The target is TusB, a subunit of a bacterial sulfurtransferase complex. The binding site combines a helical face, which is partly nonpolar and partly charged, with neighboring strands and loops.

Target sequence: MGTLYLVTRSPFERGSWELALRLAAPGDGLCFIQDGVLAVRGPEPLVAKISELEQSGIRIWYLKEDLSARGLQAAQEKTIDYDKLAELVTEFKRIIT

Starting binder, a 68-residue minibinder: SKEEEEELELKEALIRKKNYEKILSILRKKLEDEIKNGKDPEKIERILRAIRTFSDMLEEFLKEAFGN

Predicted structure:
């Protein structure tokens, strides 16, 4: 497996997600945790870009506990718990935050 | 009120701190299990790297929330 990008900051505050979106390649993963889970709400260009990356072979995950804390939902197949998060962060070759 | 807002902010910050501690606890248990049972050096290094990553994230969060 390639690089796992952990996105922790809101897309509405800073462009930390811009680097992950630019660098992610097929075989990489994007895992949204903390305020990063706000990506499910937008902005619309971000939501569209995430969908495009997923279609290209990039895996997308959202931490369930962080979604619930903010009253958000993501597709069931993309929603993970802490045990899965621990697996992902040990399975990928690199972690970038 | 101002006092109620400050109390809510502290409560939220403590919950976020606990969330970081939760993933670290799970990763530390994974490390212990691999050292005792699996003994794969590459897996051990990946777990150690993950622990360092979340420890650094927790440290940064604590500085932002409670530091200085």
């Amino acid at each position: 497996m390639g690089t796992l990008y952990l996105v922790t900051r809101s897309p509405f505050e800073r462009g930390s997600w811009e680097l992950a979106l630019r660098l992610a390649a097929p075989g990489d993963g994007l895992c949204f945790i903390q305020d990063g889970v706000l990506a499910v709400r937008g902005p619309e260009p971000l939501v569209a870009k995430i969908s495009e990356l997923e279609q290209s072979g990039i895996r997308i995950w959202y931490l369930k506990e962080d979604l619930s804390a903010r009253g958000l939902q993501a597709a069931q197949e993309k929603t993970i718990d802490y045990d899965k998060l621990a697996e992902l962060v040990t399975e990928f070759k690199r972690i970038i935050t | 009120s101002k006092e109620e807002e400050e109390e809510l902010e502290l409560k939220e910050a403590l919950i976020r701190k606990k969330n970081y501690e939760k993933i670290l606890s799970i990763l530390r248990k994974k490390l212990e299990d691999e050292i005792k049972n699996g003994k794969d050096p590459e897996k051990i290094e990946r777990i150690l790297r993950a622990i360092r990553t979340f420890s650094d994230m927790l440290e940064e969060f604590l500085k932002e929330a409670f530091g200085n």

All structures and binding outcomes here come from computation, and none has been measured. Each step modifies the reference, the best design up to that point, and is compared with it.

At the start, the binder's first helix runs from target Q34 and D35, across Y82, L85 and A86, to T90. Its second helix covers target L6, V89, T90 and T97, hydrogen bonds to the backbone of K93 and forms a salt bridge with R9.

In step 1, N19G outperforms the starting design in silico. Binder N19, in the first helix, hydrogen bonds to target Y82, whereas glycine only brushes Y82 and Q34. Binder R16 also gains a backbone hydrogen bond to target Q34. Removing the side chain may let the helix settle against the target, offsetting the lost bond. This design becomes the reference.

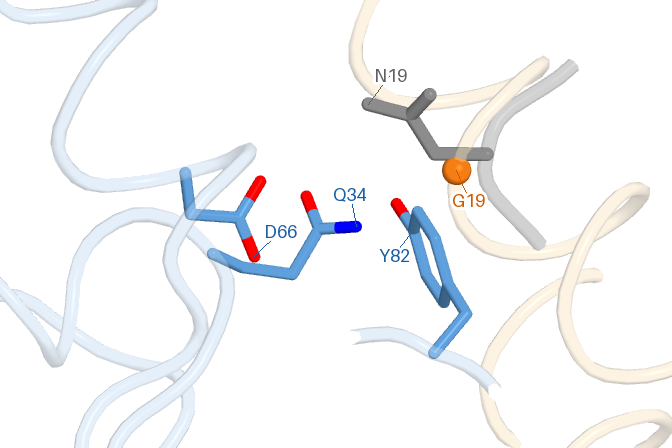
N19G near target Q34, D66 and Y82, with the old side chain in gray, the new one in orange and target residues in blue. Only one of the repeated predictions is pictured each time, with dashes for its possible hydrogen bonds; some don't hold up in repeat predictions, and the text doesn't count them.

Step 2, G19F+R49K, underperforms by a wide margin in silico. Binder F19 reaches target I33, L63, Y82 and L85. In the second helix, R49 hydrogen bonds to the backbone of target V89, F92 and K93 and rests on I95, but lysine holds no stable contact. Lysine keeps the charge without arginine's broad array of hydrogen bond donors, a plausible cost. The ring may also displace the binder, which loses its salt bridge to target R9.

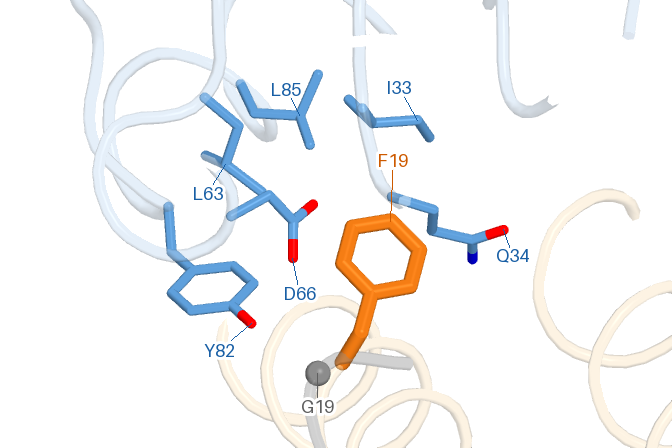
G19F among target I33, Q34, L63, D66, Y82 and L85.

I23V, step 3, also falls far short of the reference in silico. Binder I23, in the first helix, nestles against target Y82, L85 and A86. Valine, one carbon smaller, no longer reaches L85. Binder K22 gains a salt bridge to target D83, while R16 loses one to D35. This lone substitution suggests that the nonpolar patch needs a closely fitting side chain.

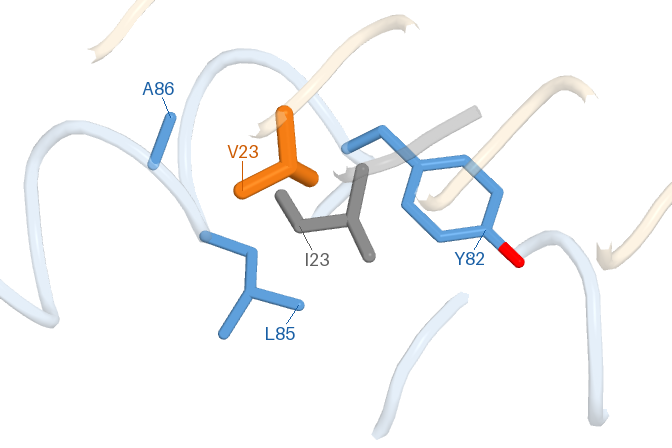
I23V beside target Y82, L85 and A86.

Step 4 introduces I15Q+L58K, which outperforms the reference in silico. Binder I15 has no lasting contact, but glutamine hydrogen bonds to target D66 and lies against A69, a natural fit for this polar edge. Binder R16 loses its salt bridge to target D35 and its backbone bond to Q34, but also its proximity to the like-charged R70. Position 58, in the second helix, stays off the target. Q15 is the more visible explanation, though it is not tested alone. Both substitutions carry forward.

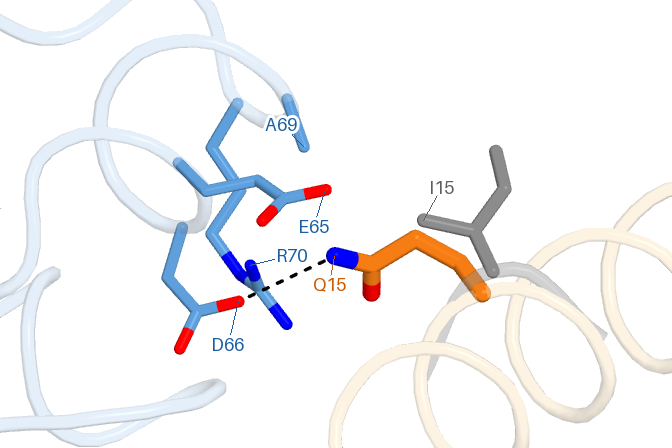
I15Q near target E65, D66, A69 and R70.

With E12K+R28E in step 5, the design underperforms in silico. Neither first-helix position holds a stable target contact before or after, so contacts do not explain the result. The charge reversals could affect the helix itself or longer-range electrostatics.

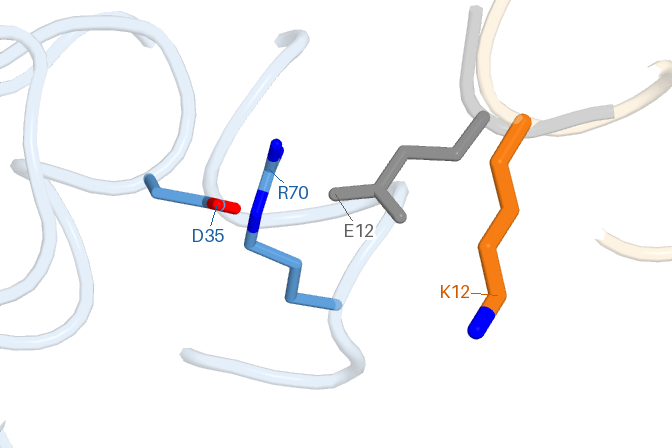
E12K with target D35 and R70.

Step 6, G19L+F54V, underperforms the reference in silico. Binder L19 presses against target I33 and Y82. In the second helix, F54 covers target L6 and V89, whereas valine just grazes V89. The binder shifts, separating its I23 from target Y82 and its Q15 from D66. Added bulk on one helix and lost bulk on the other could each disturb the fit.

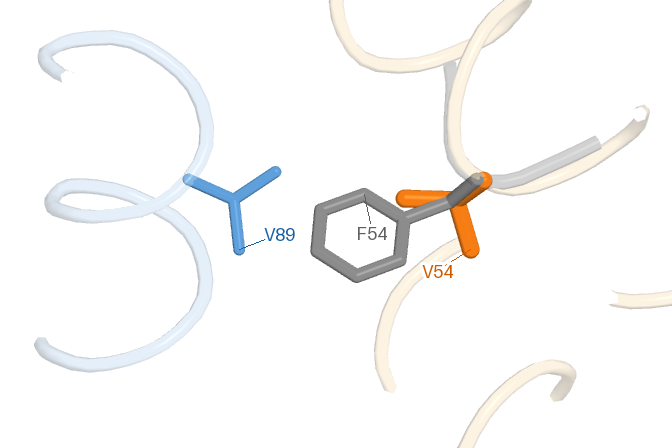
F54V near target V89, with the old binder overlaid on the new pose.

R16M+K30L, in step 7, performs about level with the reference in silico. Like arginine, binder M16 lies against target Q34, and a backbone hydrogen bond maintains the polar link. Farther along the first helix, L30 gives up the contact of K30 with target T90 and only skims A86, while binder L27 gains target V89. Neither positive charge appears essential. The reference is unchanged.

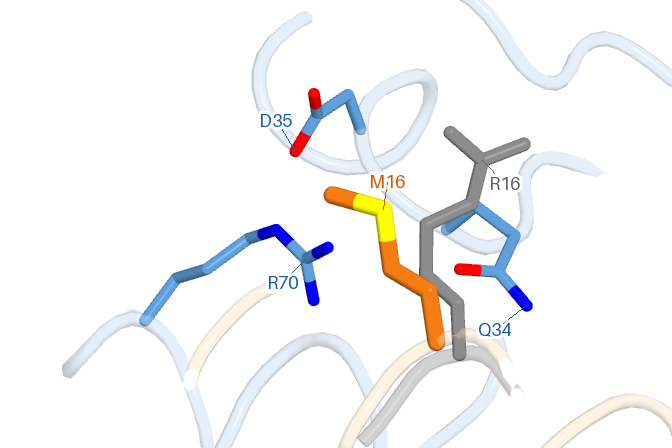
R16M beside target Q34, D35 and R70.

Step 8, A65S, makes no appreciable difference in silico and is not kept. Binder position 65, near the end of the second helix, has no stable target contact as either residue, consistent with its tolerating a small polar group.

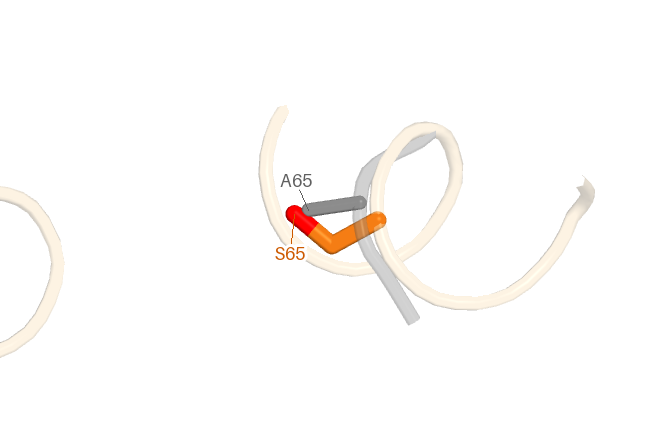
A65S, with no target residue close enough to be drawn.

In step 9, E9R+G19N roughly matches the reference in silico and is set aside. Binder position 9 stays off the target. The restored N19 only brushes target D66 and Y82, without its original hydrogen bond, and binder Q15 loses its bond to D66. Glycine's advantage over asparagine may therefore depend on context, or be masked by E9R.

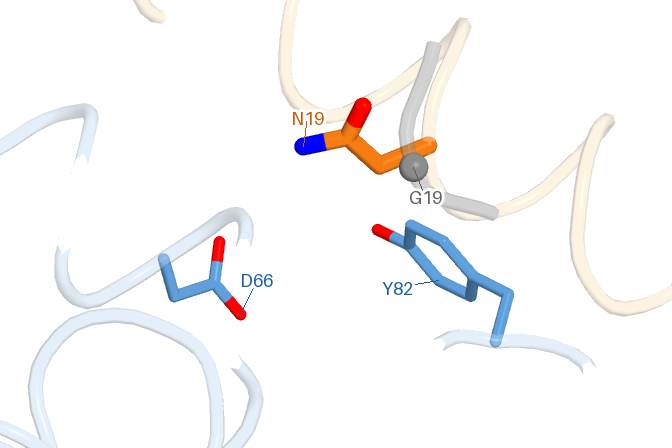
G19N near target D66 and Y82.

G19I+I23F, step 10, underperforms heavily in silico. Binder I19 leans on target Y82, and F23 touches the same Y82, L85 and A86 as isoleucine. However, binder K22 loses target Y82, and Q15 loses its bond to D66. Enlarging side chains on adjacent helical turns may overcrowd this face, even though position 23 keeps its partners.

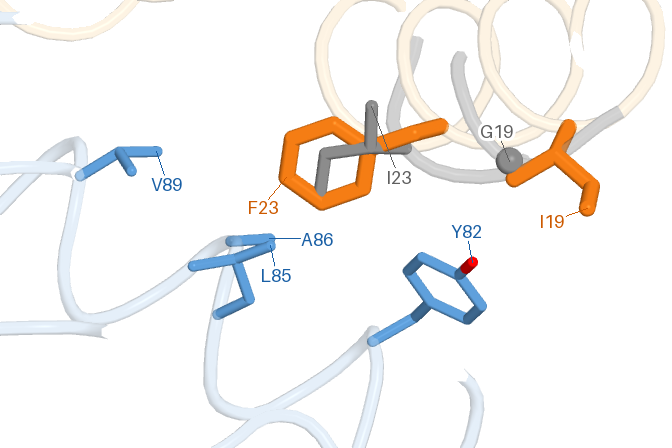
I23F and G19I with target Y82, L85, A86 and V89.

Step 11 combines R16S+G19F and underperforms in silico. Binder S16 still hydrogen bonds to target Q34 but lacks arginine's packing there. F19 contacts target I33, Q34, L63, Y82 and L85, while binder Q15 again loses its bond to D66. The ring's extensive contacts bring no net gain in either pairing tried, which hints that bulk at 19 is unhelpful, although serine could share the blame.

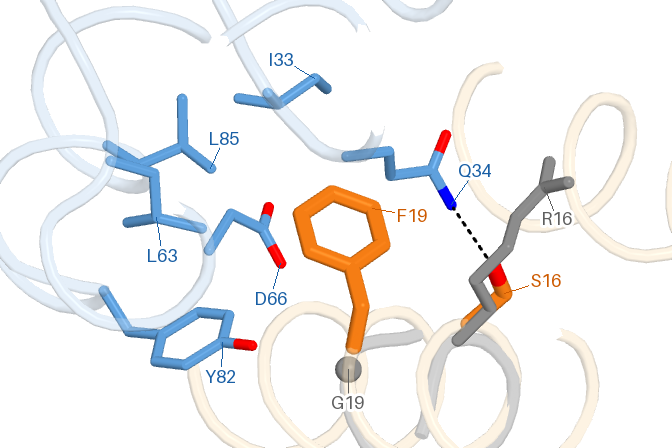
G19F and R16S with target I33, Q34, L63, D66, Y82 and L85.

For I23K+I26Q in step 12, the result is severe underperformance in silico. In the reference, binder I23 covers target Y82, L85 and A86, and I26 lies against Y82 and D83. The variant has no reliably predicted binding position, so its contacts cannot be read. Putting a charge and an amide over a largely nonpolar patch probably removes a central anchor.

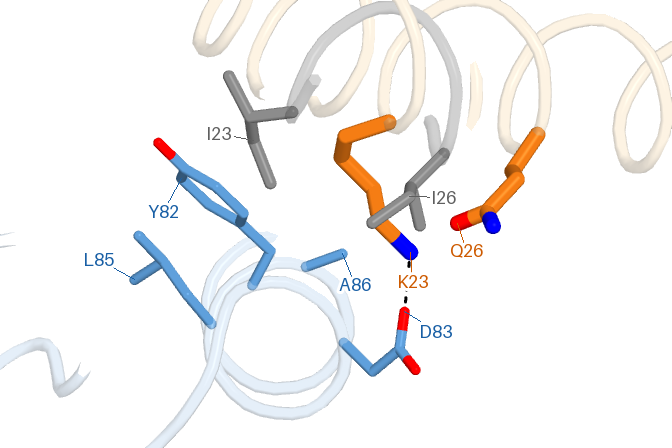
I23K and I26Q with target Y82, D83, L85 and A86.

Step 13, R16I+L62E, outperforms the reference in silico. Binder I16 still rests against target Q34, without arginine's hydrogen bond. Binder Q15 gains a hydrogen bond to target R70, and M57 gains contact with target L6. Position 62, in the second helix, stays off the target. Removing a positive charge near R70 may help, but M16 does that too in step 7 without a net gain, so isoleucine's shape or E62 may matter. The pair joins the reference.

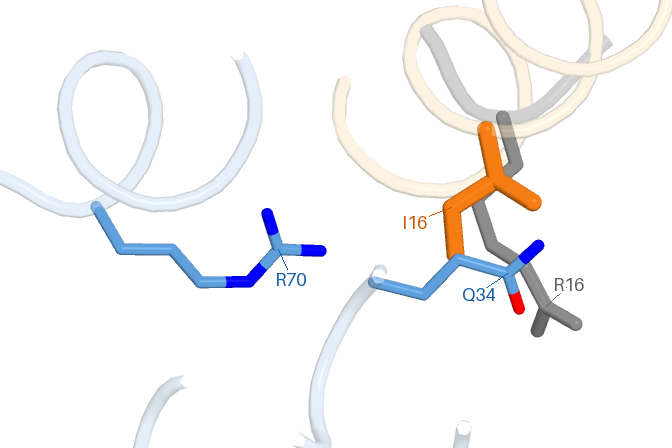
R16I beside target Q34 and R70.

In step 14, I26N+A50Y underperforms markedly in silico. Binder N26 trades isoleucine's packing against target Y82 for glancing contacts. In the second helix, A50 sits against target V89, while tyrosine extends to T90 and I95 and hydrogen bonds to the backbone of F92, K93 and R94. Binder Q15 loses its bond to target R70. The weakened nonpolar cover, a ring too large for its place, or both could outweigh the new bonds.

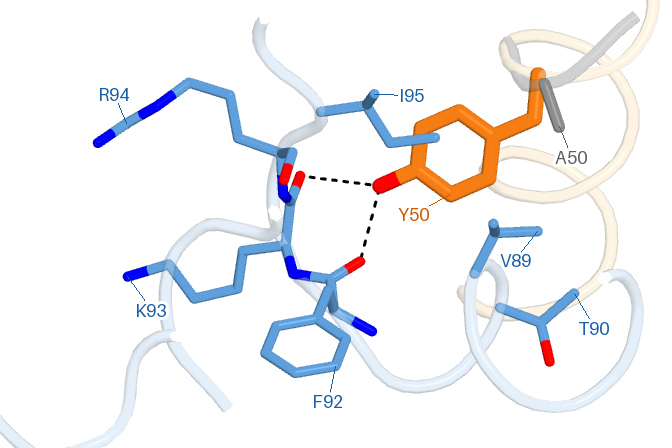
A50Y among target V89, T90, F92, K93, R94 and I95.

K22M+R46L, step 15, is on a par with the reference in silico and is not adopted. Binder M22 contacts target Y82 as lysine does. In the second helix, L46 keeps arginine's contact with target T90 but loses the hydrogen bond to the E91 backbone. The nonpolar portions of these side chains seem to matter more than their charges.

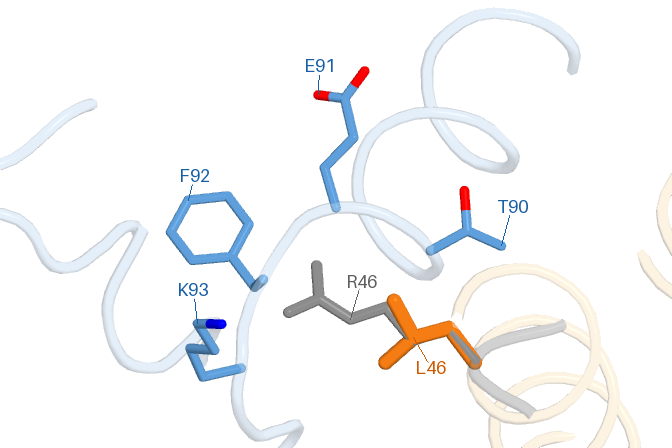
R46L near target T90, E91, F92 and K93.

Step 16 brings R46H+M57Y, which underperforms by a large margin in silico. Binder H46 leaves target T90 and E91 for R94, I95 and the backbone of V89 and F92. In the second helix, M57 lies on target L6 and T97, whereas tyrosine turns to T8, I33 and Q34. Binder Q15 loses target D66, A69 and R70. Rigid rings replacing flexible chains may unseat the binder, though their effects cannot be separated.

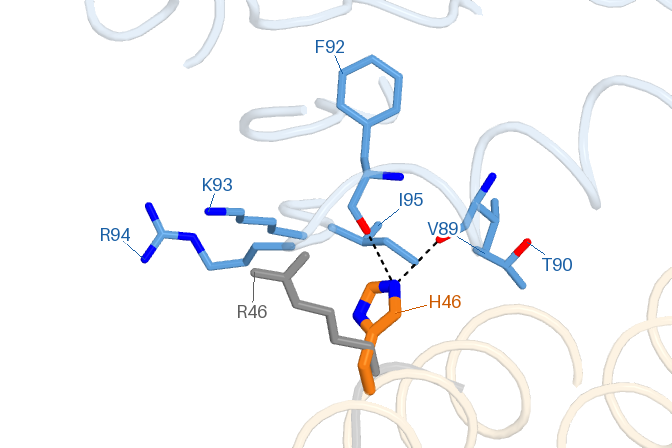
R46H with target V89, T90 and F92 through I95, with the old binder overlaid on the new pose.

With G19V+R49V in step 17, the design underperforms sharply in silico. Binder V19 meets target Q34, while V49 loses arginine's backbone hydrogen bonds and its contact with target I95. The binder shifts, and its Q15 leaves target D66, A69 and R70. Valine's side chain cannot donate hydrogen bonds, so a lost anchor at 49 is plausible. As in step 2, however, position 19 grows at the same time.

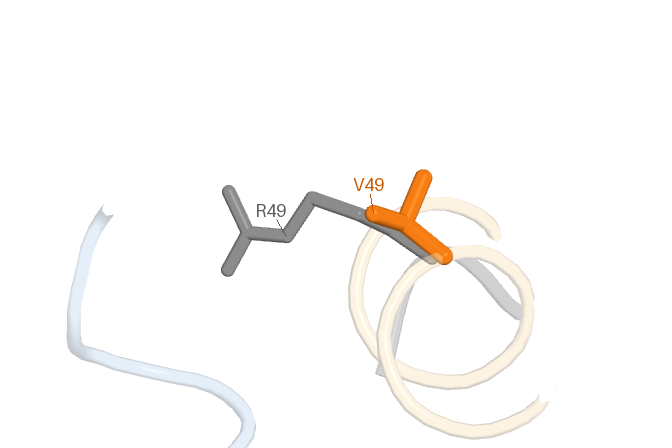
R49V, with the old binder overlaid on the new pose and no target residue close enough to be drawn.

Step 18, I47Y+M57H, underperforms the reference in silico. Binder Y47, in the second helix, touches target T90 as isoleucine does. H57 hydrogen bonds to target T97 but gives up methionine's contact with L6. Binder R49 also loses its bond to the target V89 backbone. A polar ring may suit the spot by L6 less well than methionine, though Y47 could also contribute.

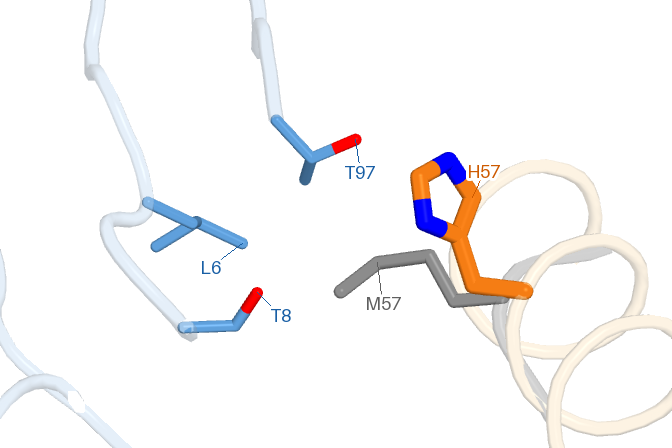
M57H beside target L6, T8 and T97.

The best design overall comes from step 13 and carries I15Q+R16I+N19G+L58K+L62E. It far outperforms the start in silico, and its interface is predicted with confidence.

Final sequence: SKEEEEELELKEALQIKKGYEKILSILRKKLEDEIKNGKDPEKIERILRAIRTFSDMKEEFEKEAFGN

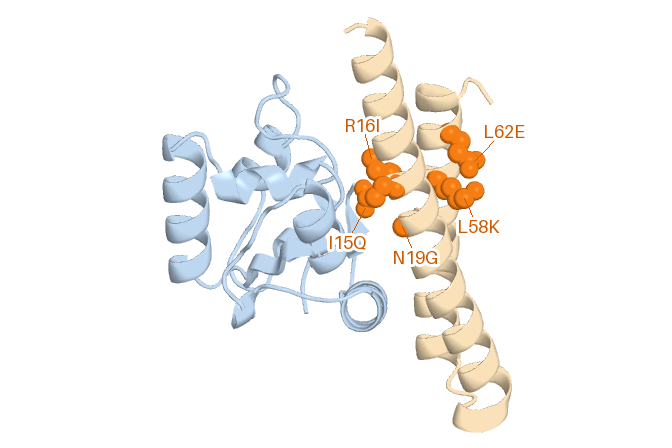
The whole final complex, with the target in pale blue, the binder in pale orange and side chains that differ from the start as orange spheres.

The predictions favor a closely fitted nonpolar center. The clearest case is isoleucine at binder 23, covering target Y82, L85 and A86, where even valine is costly. The best design surrounds it with binder I26 on target Y82, L27 on A86, A50 on V89, F54 on L6 and V89, and M57 on L6 and T97. Glycine is favored at binder 19, with asparagine tolerated in one pairing. Every design with a larger nonpolar residue there underperforms in silico, though always alongside another substitution.

At the edges, the predictions favor arginine at binder 49 for the backbone of target V89, F92 and K93, and glutamine at 15 for target D66 and R70. Binder I16 rests on target Q34, and E64 pairs with target R9. Binder positions 22, 30 and 46 appear to accept nonpolar replacements. On this computed evidence, mostly from paired substitutions, avoid shrinking binder I23 or F54, making 23 or 26 polar, replacing R49, or introducing rings at 19, 23, 50 or 57 simply to add contacts.